Designing an antibody Fv against an excisionase family DNA binding protein

How can antibody loops cover a largely helical surface where oily side chains lie beside charged ones? Nonpolar groups need close packing, while any charge or backbone group hidden from water needs a partner. This site, on an excisionase family DNA binding protein from Acidobacteriaceae, poses both problems. All structures and binding changes here are computed predictions, unconfirmed by measurement.

Target sequence: MNLSEREAFVTAQEAAAFLRCSPITVKRLAREGKIPAHFITNGVRKRWRFLISELADRMQAEVSLKASSAPLTQGGSGK

Starting Fv: VH: EVQLVESGAEVKKPGSSVKVSCMASGGTFINLNASWVRQAPGQGLEWMGGIISVFGIENYAQKFQGRVTITADASTSTVYMELSSLRSEDTAVYYCARDQFLVQGGTFRYFMDVWGQGTTVTVSS VL: QSALTQPASLSGSPGQSITISCSGSSSDDGYGYYVSWYQQHPGKAPKLIIYDDSKRPSGVSDRLSGSKSGTTASLTISGLQAEDEADYYCSSYDGTDNFVFGGGTKLTVL

Modelled complex:
């Protein structure tokens, strides 16, 4: 039973601490598709979820468009 | 090796603005996650703000909110800091520094691993 | 004043070991009370010498070591040399999306 192999999702507040911005900014960037994000929905409202590893990978990836690097992460779906 | 090269010294009048550039070069990896730190004569280090370029995230110390703007240009590997409404107490050396992080076990650390040589800004009448 | 408290100055003789303290409050612990240390010689930019409490970047002498116990971080310089005369700053991330620097310690080697 390797339960420690799965990374836990974090909320917008926790992601905001990592990204050094407000939770409002995190939710806006998620809505705009500008950060790797996931959500849970009950049909009325989205509740955003994030993986710190996905955010970190995107921040560490070389972003030079002339280097032909592919994005490291894809937009996620709700849980 | 990444190197940070800042623009040259500036002499400014009160009420004006200054824009300092910081160009990252060297190696095959360019990371435009950067902070700006200033140091008034004889004083300690004071963090002003930073940018996470890939996400378009900017964060500013409360003291500078409304007067400082940090931007980045990925095509030139350059980060900028603009400080407006200058006063004599803004006389300082302005450093850019590359923000680095380590993520381990659900925690993270931030630190500044590469620094520019500093830009002296003198505000005098 | 800064939330990270350092002594304003310290001195030591060549060959001695000296320890610079950096005391923080628990309110500095956004996503980590993990301390980095910076060395600044006169007229020069700061240089990272310790990160993650105790790790040295490549090229930093093993005479410099970092540790942390509770809310107090320590930088120890063994075998003091003239080139160790500099200002030393501790830093951490304060959980309100800011870096916080200590007030700095001027180290004099006599």
């Amino acid at each position: 039973m390797n339960l420690s192999e799965r990374e836990a999702f974090v909320t917008a507040q926790e992601a905001a601490a990592f990204l050094r911005c407000s939770p409002i900014t995190v939710k806006r960037l998620a809505r705009e598709g500008k950060i790797p994000a996931h959500f849970i929905t009950n049909g009325v409202r989205k509740r955003w979820r994030f993986l710190i590893s996905e955010l970190a990978d995107r921040m560490q990836a070389e972003v030079s468009l002339k280097a032909s690097s592919a994005p490291l992460t894809q937009g996620g779906s709700g849980k | 090796e990444v190197q940070l090269v800042e623009s040259g010294a500036e002499v400014k009048k009160p009420g004006s603005s200054v824009k300092v550039s910081c160009m990252a070069s060297g190696g095959t990896f360019i990371n435009l996650n950067a902070s700006w730190v200033r140091q008034a004569p004889g004083q300690g280090l004071e963090w002003m703000g930073g940018i996470i370029s890939v996400f378009g995230i900017e964060n500013y110390a409360q003291k500078f909110q409304g007067r400082v703007t940090i931007t980045a240009d990925a095509s030139t590997s350059t980060v900028y800091m603009e400080l407006s409404s200058l006063r004599s107490e803004d006389t300082a050396v302005y450093y850019c520094a590359r923000d680095q992080f380590l993520v381990q076990g659900g925690t993270f650390r931030y630190f500044m691993d590469v620094w520019g040589q500093g830009t002296t800004v003198t505000v005098s009448s | 004043q800064s939330a990270l408290t350092q002594p304003a100055s310290l001195s030591g003789s060549p060959g001695q070991s000296i320890t610079i303290s950096c005391s923080g409050s628990s309110s500095d612990d956004g996503y980590g009370y993990y301390v980095s240390w910076y060395q600044q010689h006169p007229g020069k930019a700061p240089k990272l010498i310790i990160y993650d409490d105790s790790k040295r970047p490549s090229g930093v002498s093993d005479r410099l070591s970092g540790s942390k116990s509770g809310t107090t971080a320590s930088l120890t310089i063994s075998g003091l040399q003239a080139e160790d005369e500099a200002d030393y700053y501790c830093s951490s991330y304060d959980g309100t999306d800011n870096f916080v620097f200590g007030g700095g310690t001027k180290l004099t080697v006599l």

Numbering is sequential along each chain. Each trial is compared with the template, the best design so far, which is initially the starting Fv.

What does heavy-chain F29L/F55P/N59M/F108L do? It is computed to be strongly unfavorable, with no reliable binding pose. In the template, heavy-chain Phe55 in CDR-H2 lies against target Leu19, Ile35, Pro36, Leu55, Arg58 and Met59. Proline cannot cover that area and may distort the loop. Heavy-chain Asn59 also meets target Arg20, and Phe108 meets target Ala17 and Phe18, so the blame cannot be assigned. Heavy-chain Phe29 has no steady contact.

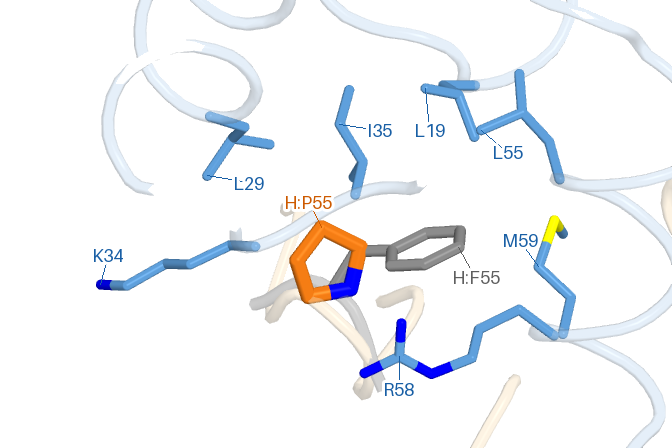
Heavy-chain F55P laid onto the template pose near target Leu19, Ile35 and Met59, with the old side chain gray, the new one orange and target residues blue. Each close-up shows one of several predicted models, with close polar atoms joined by dashes; the discussion ignores those that don't recur across predictions.

How does heavy-chain I51D/V54Y fare? The pair is computed to be highly unfavorable, and its placement becomes uncertain. Heavy-chain Val54 rests on target Arg58 and Met59, where tyrosine may be too bulky. Heavy-chain Ile51 makes no lasting target contact, but a charge there could unsettle CDR-H2.

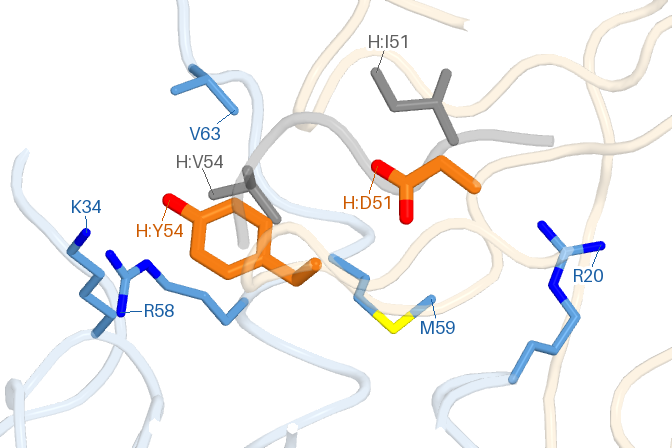
Heavy-chain I51D/V54Y laid onto the template pose near target Arg58 and Met59.

What about heavy-chain S35N/I52N? This is computed to be very unfavorable, again without a dependable pose. Heavy-chain Ile52 sits against target Leu19 and Met59, whose nonpolar side chains offer an amide little to replace the water it would shed. Heavy-chain Ser35 only grazes target Arg20, though enlarging it may also matter.

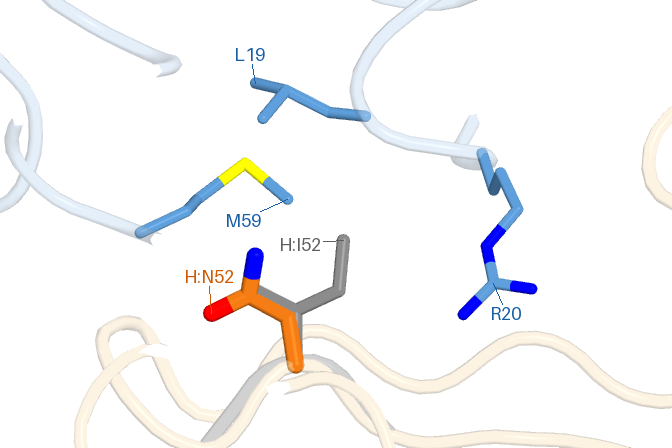
Heavy-chain I52N laid onto the template pose near target Leu19, Arg20 and Met59.

What follows from heavy-chain I57L/V103I/F108Y with light-chain Y31D? The set is computed to be strongly unfavorable, leaving no credible pose. All four positions touch the target: Ile57 at target Leu19, Cys21 and Leu29, Val103 at target Phe18 and Ile52, Phe108 at target Ala17 and Phe18, and Tyr31 at target Ala17. Altering several packing surfaces together may spoil the fit.

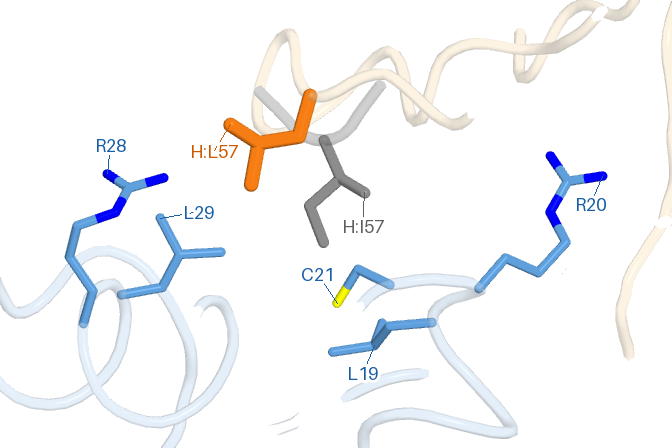
Heavy-chain I57L laid onto the template pose near target Leu19, Cys21 and Leu29.

Where does heavy-chain I30S/Q104R lead? It is computed to be favorable and becomes the template. Heavy-chain Ile30 in CDR-H1 brushes target Glu62, whereas serine brushes target Ala61. Neither glutamine nor arginine at heavy-chain 104 holds a contact. A small polar residue may suit this edge, but the contacts do not explain the gain.

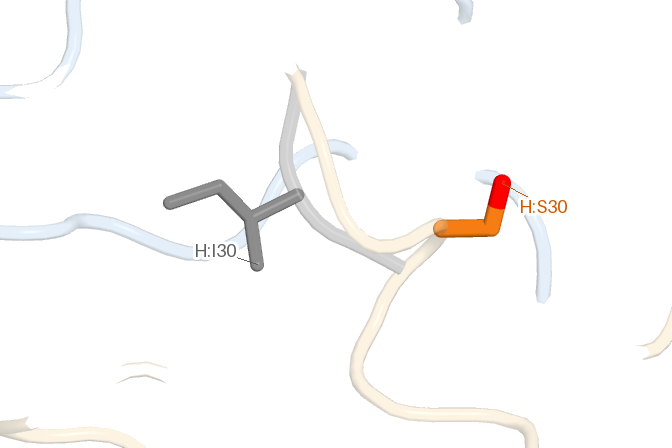
Heavy-chain I30S with the old binder laid onto the new pose, and no target residue near enough to draw.

What is the effect of heavy-chain I52N/F101V? It is computed to be sharply unfavorable, and no trustworthy pose remains. Heavy-chain Phe101 in CDR-H3 spans target Phe18, Ala56, Met59 and Gln60, a reach that valine lacks. Asparagine again replaces the isoleucine facing target Leu19 and Met59, so both changes probably weaken nonpolar packing.

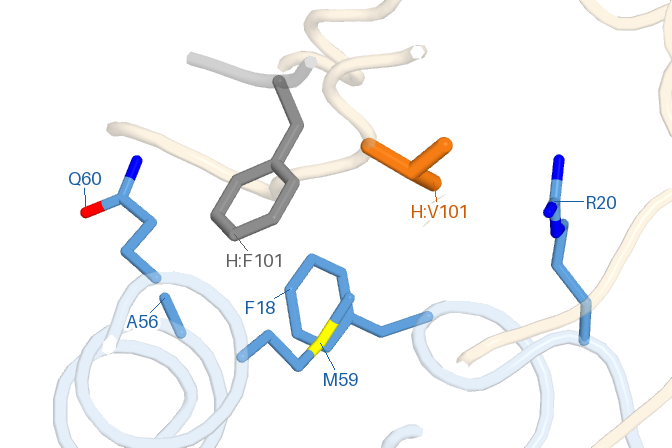
Heavy-chain F101V laid onto the template pose near target Phe18, Ala56, Met59 and Gln60.

How does heavy-chain D99N with light-chain T96D compare? The combination is computed to be highly unfavorable, with an uncertain pose. Heavy-chain Asp99 forms a salt bridge with target Arg20, which neutral asparagine cannot reproduce. Light-chain Thr96 has no steady contact, but its new charge could contribute too.

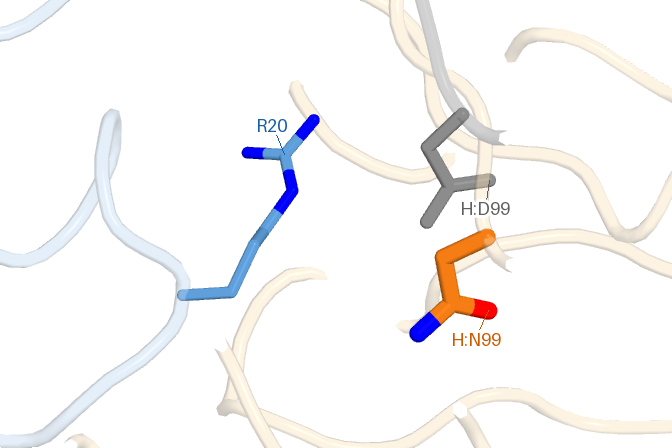
Heavy-chain D99N beside target Arg20.

What happens with heavy-chain I52W/V103M? This pair is computed to be very unfavorable and yields no reliable complex. Tryptophan may crowd the space that heavy-chain Ile52 fills beside target Leu19 and Met59. Methionine is longer and more flexible than the heavy-chain Val103 lying on target Phe18 and Ile52. Nonpolar character alone seems insufficient.

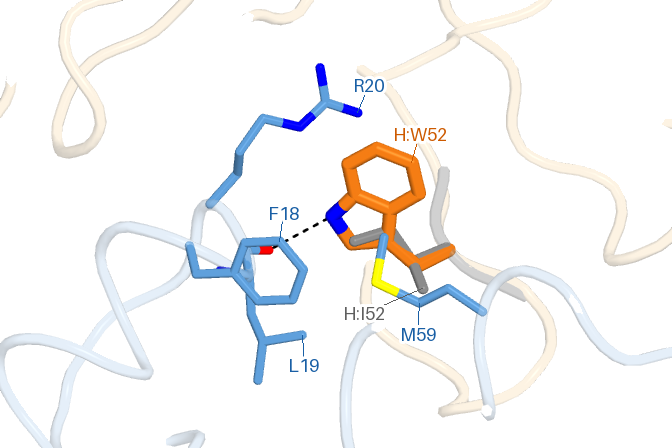
Heavy-chain I52W near target Phe18, Leu19, Arg20 and Met59.

And heavy-chain I57L with light-chain F99K? These changes are computed to be strongly unfavorable, with no dependable placement. Leucine shifts the branch point of the side chain facing target Leu19, Cys21 and Leu29. Light-chain Phe99 just reaches target Arg20, so lysine could bring like charges together.

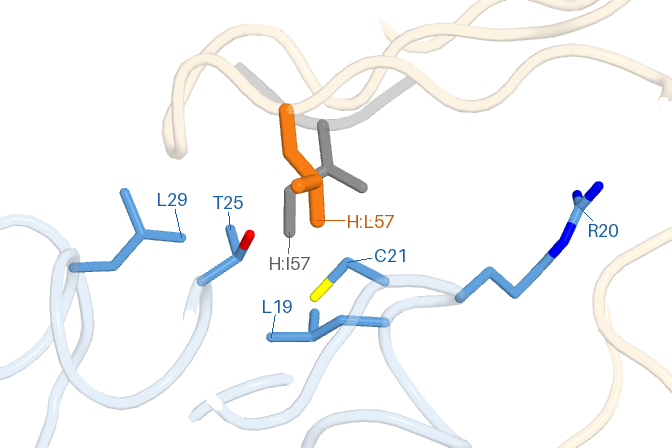
Heavy-chain I57L near target Leu19, Cys21, Thr25 and Leu29.

What comes of heavy-chain I57L/N59D? It is computed to be sharply unfavorable, and the pose is again unresolved. Heavy-chain Asn59 lies against target Arg20, where aspartate might seem complementary. However, that arginine already pairs with heavy-chain Asp99, and another acid may be costly to bury. The recurring leucine is an equally plausible cause.

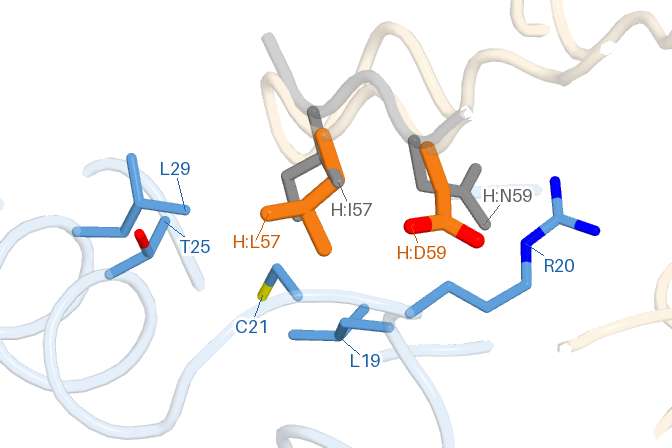
Heavy-chain I57L/N59D laid onto the template pose near target Leu19, Arg20, Cys21 and Leu29.

How do heavy-chain G106P/T107S/M112F and light-chain D29I perform? Together they are computed to be favorable and are carried forward. None of the original residues has a steady contact. Heavy-chain Pro106 now skims target Glu7, Ala8, Val10 and Ile52, the other three stay clear, and light-chain Tyr31 leaves target Ala17. Proline may stiffen CDR-H3 in a useful shape, but its contribution is not isolated.

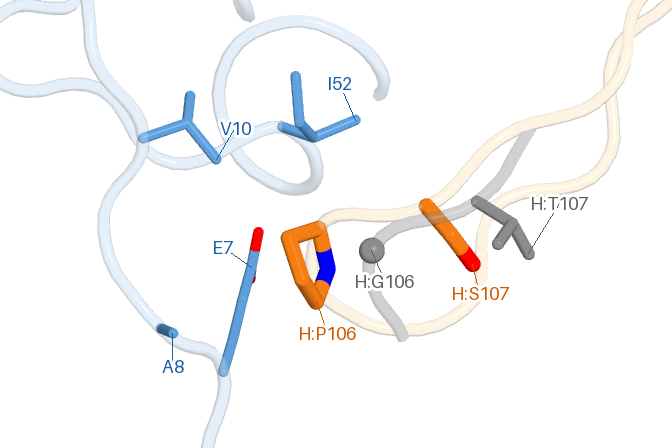
Heavy-chain G106P/T107S near target Glu7, Ala8, Val10 and Ile52.

What does heavy-chain N33V with light-chain Y31D bring? The pair is computed to be favorable, making it the new template. Heavy-chain Asn33, initially hydrogen bonded to the backbone of target Met59, by now makes only glancing contact. Valine packs against that methionine, plausibly replacing an underused polar group with a better match. Light-chain 31 has no steady contact before or after.

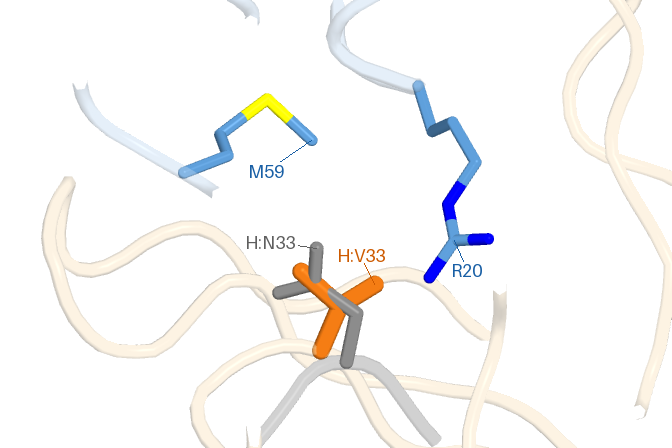
Heavy-chain N33V near target Arg20 and Met59.

What results from heavy-chain F101Y with light-chain Y93K? This is computed to be unfavorable. Heavy-chain Tyr101 keeps target Met59 and gains packing and a backbone hydrogen bond at target Ala61, but gives up target Phe18, Ala56 and Gln60. Light-chain Lys93 loses the tyrosine's hydrogen bond to the target Ala17 backbone and its packing on Ala17 and Arg20. Heavy-chain Val33 also slips off target Met59. The new bond apparently cannot repay these losses.

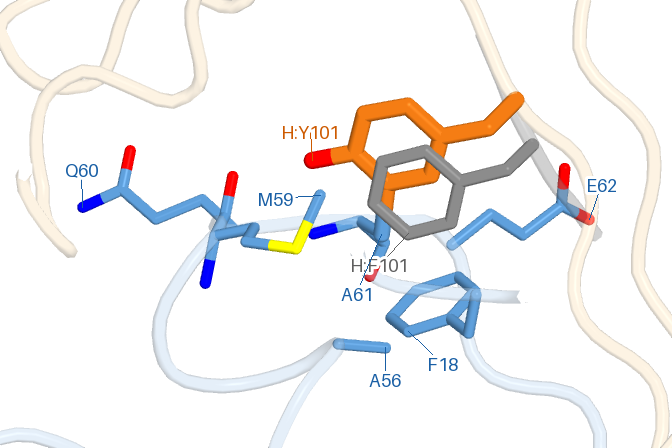
Heavy-chain F101Y near target Phe18, Ala56, Met59, Gln60 and Ala61.

How does heavy-chain S30L/D99N turn out? It is computed to be unfavorable. Heavy-chain Leu30 reaches target Glu62, which serine does not, but an oily group is a poor partner for a carboxylate. Heavy-chain Asn99 holds target Arg20 through a hydrogen bond instead of a salt bridge, probably a weaker attraction.

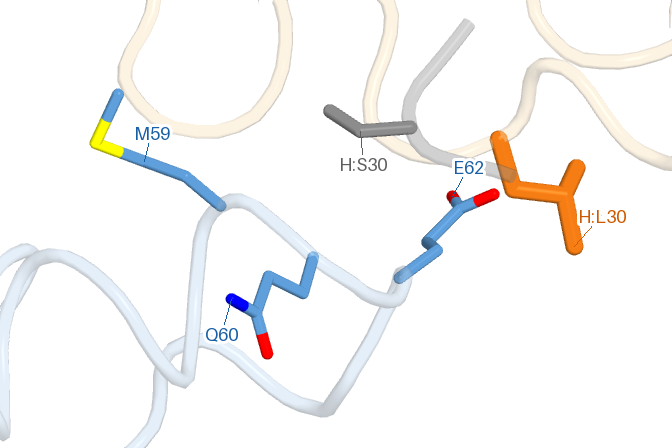
Heavy-chain S30L near target Met59, Gln60 and Glu62.

What about heavy-chain V33F/Q100H? These changes are computed to be unfavorable. Heavy-chain Phe33 retains valine's contact with target Met59 and extends to Arg20, while heavy-chain His100 loses glutamine's faint contact with target Gln60. The ring may crowd the arginine, though the contacts alone do not settle the cause.

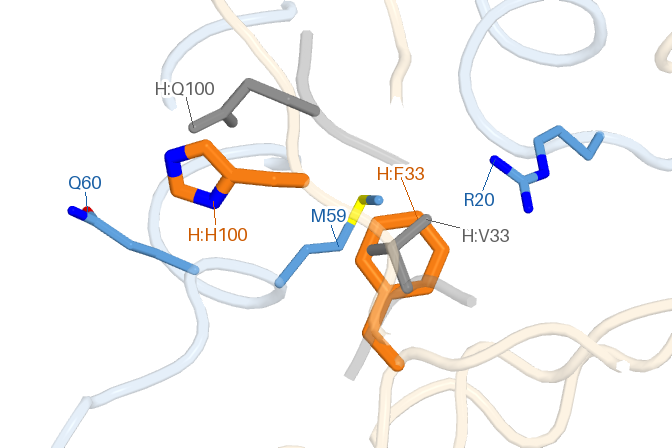
Heavy-chain V33F/Q100H near target Arg20, Met59 and Gln60.

Where does heavy-chain S30I/V33N/I57L/V103I leave the design? It is computed to be unfavorable. Restored heavy-chain Ile30 and Asn33 only brush target Glu62 and Met59, respectively, giving up valine's packing. Heavy-chain Leu57 keeps isoleucine's partners, so leucine can fit here, and Ile103 adds target Ser53 to Phe18, Ile52 and Ala56. Heavy-chain Asn59 loses target Arg20. The reversions may account for the decline, but none is tested alone.

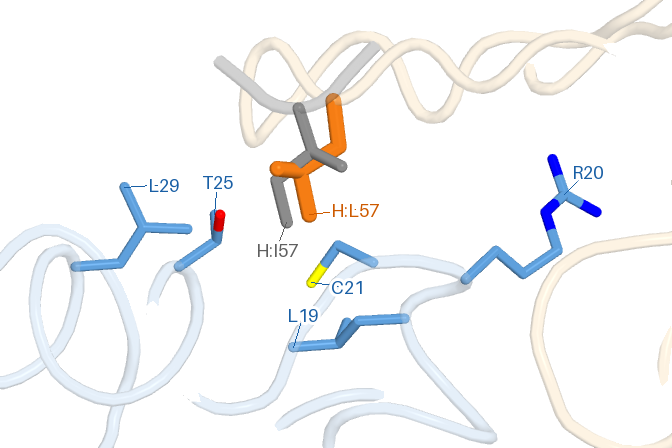
Heavy-chain I57L near target Leu19, Cys21 and Leu29.

The best design carries heavy-chain I30S/N33V/Q104R/G106P/T107S/M112F and light-chain D29I/Y31D. It is computed to be far more favorable than the start, with a confidently predicted interface.

Final Fv: VH: EVQLVESGAEVKKPGSSVKVSCMASGGTFSNLVASWVRQAPGQGLEWMGGIISVFGIENYAQKFQGRVTITADASTSTVYMELSSLRSEDTAVYYCARDQFLVRGPSFRYFFDVWGQGTTVTVSS VL: QSALTQPASLSGSPGQSITISCSGSSSDIGDGYYVSWYQQHPGKAPKLIIYDDSKRPSGVSDRLSGSKSGTTASLTISGLQAEDEADYYCSSYDGTDNFVFGGGTKLTVL

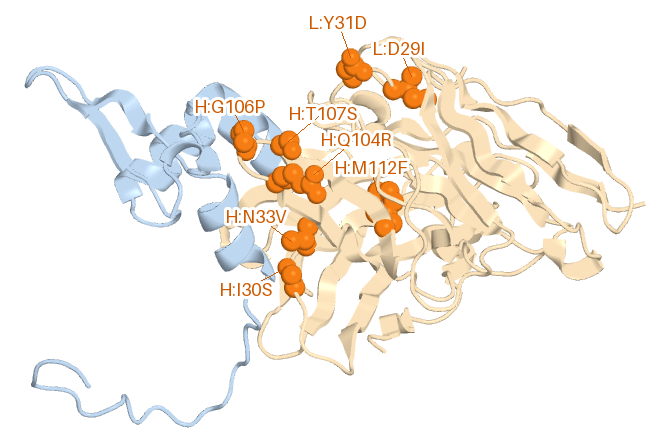
The final complex, with the target pale blue, the binder pale orange and side chains that differ from the start as orange spheres.

The predictions favor closely fitted nonpolar side chains around target Leu19 and Met59: compact heavy-chain Val33, Ile52, Val54 and Ile57, with aromatic Phe55. Target Phe18 is covered by heavy-chain Phe101, Val103 and Phe108. Target Arg20 is best served by acidic heavy-chain Asp99, with neutral Asn59 alongside. Heavy-chain Tyr110 and light-chain Tyr93 flank that arginine while hydrogen bonding to the backbones of target Phe18 and Ala17, respectively.

Because every trial combines changes, these preferences remain inferences. They argue against shrinking the central aromatics, putting polar or bulky residues at heavy-chain 52, neutralizing heavy-chain Asp99, or adding lysine near target Arg20. The computed gains come with the main contacts preserved, alongside changes at the periphery and a small nonpolar side chain against target Met59.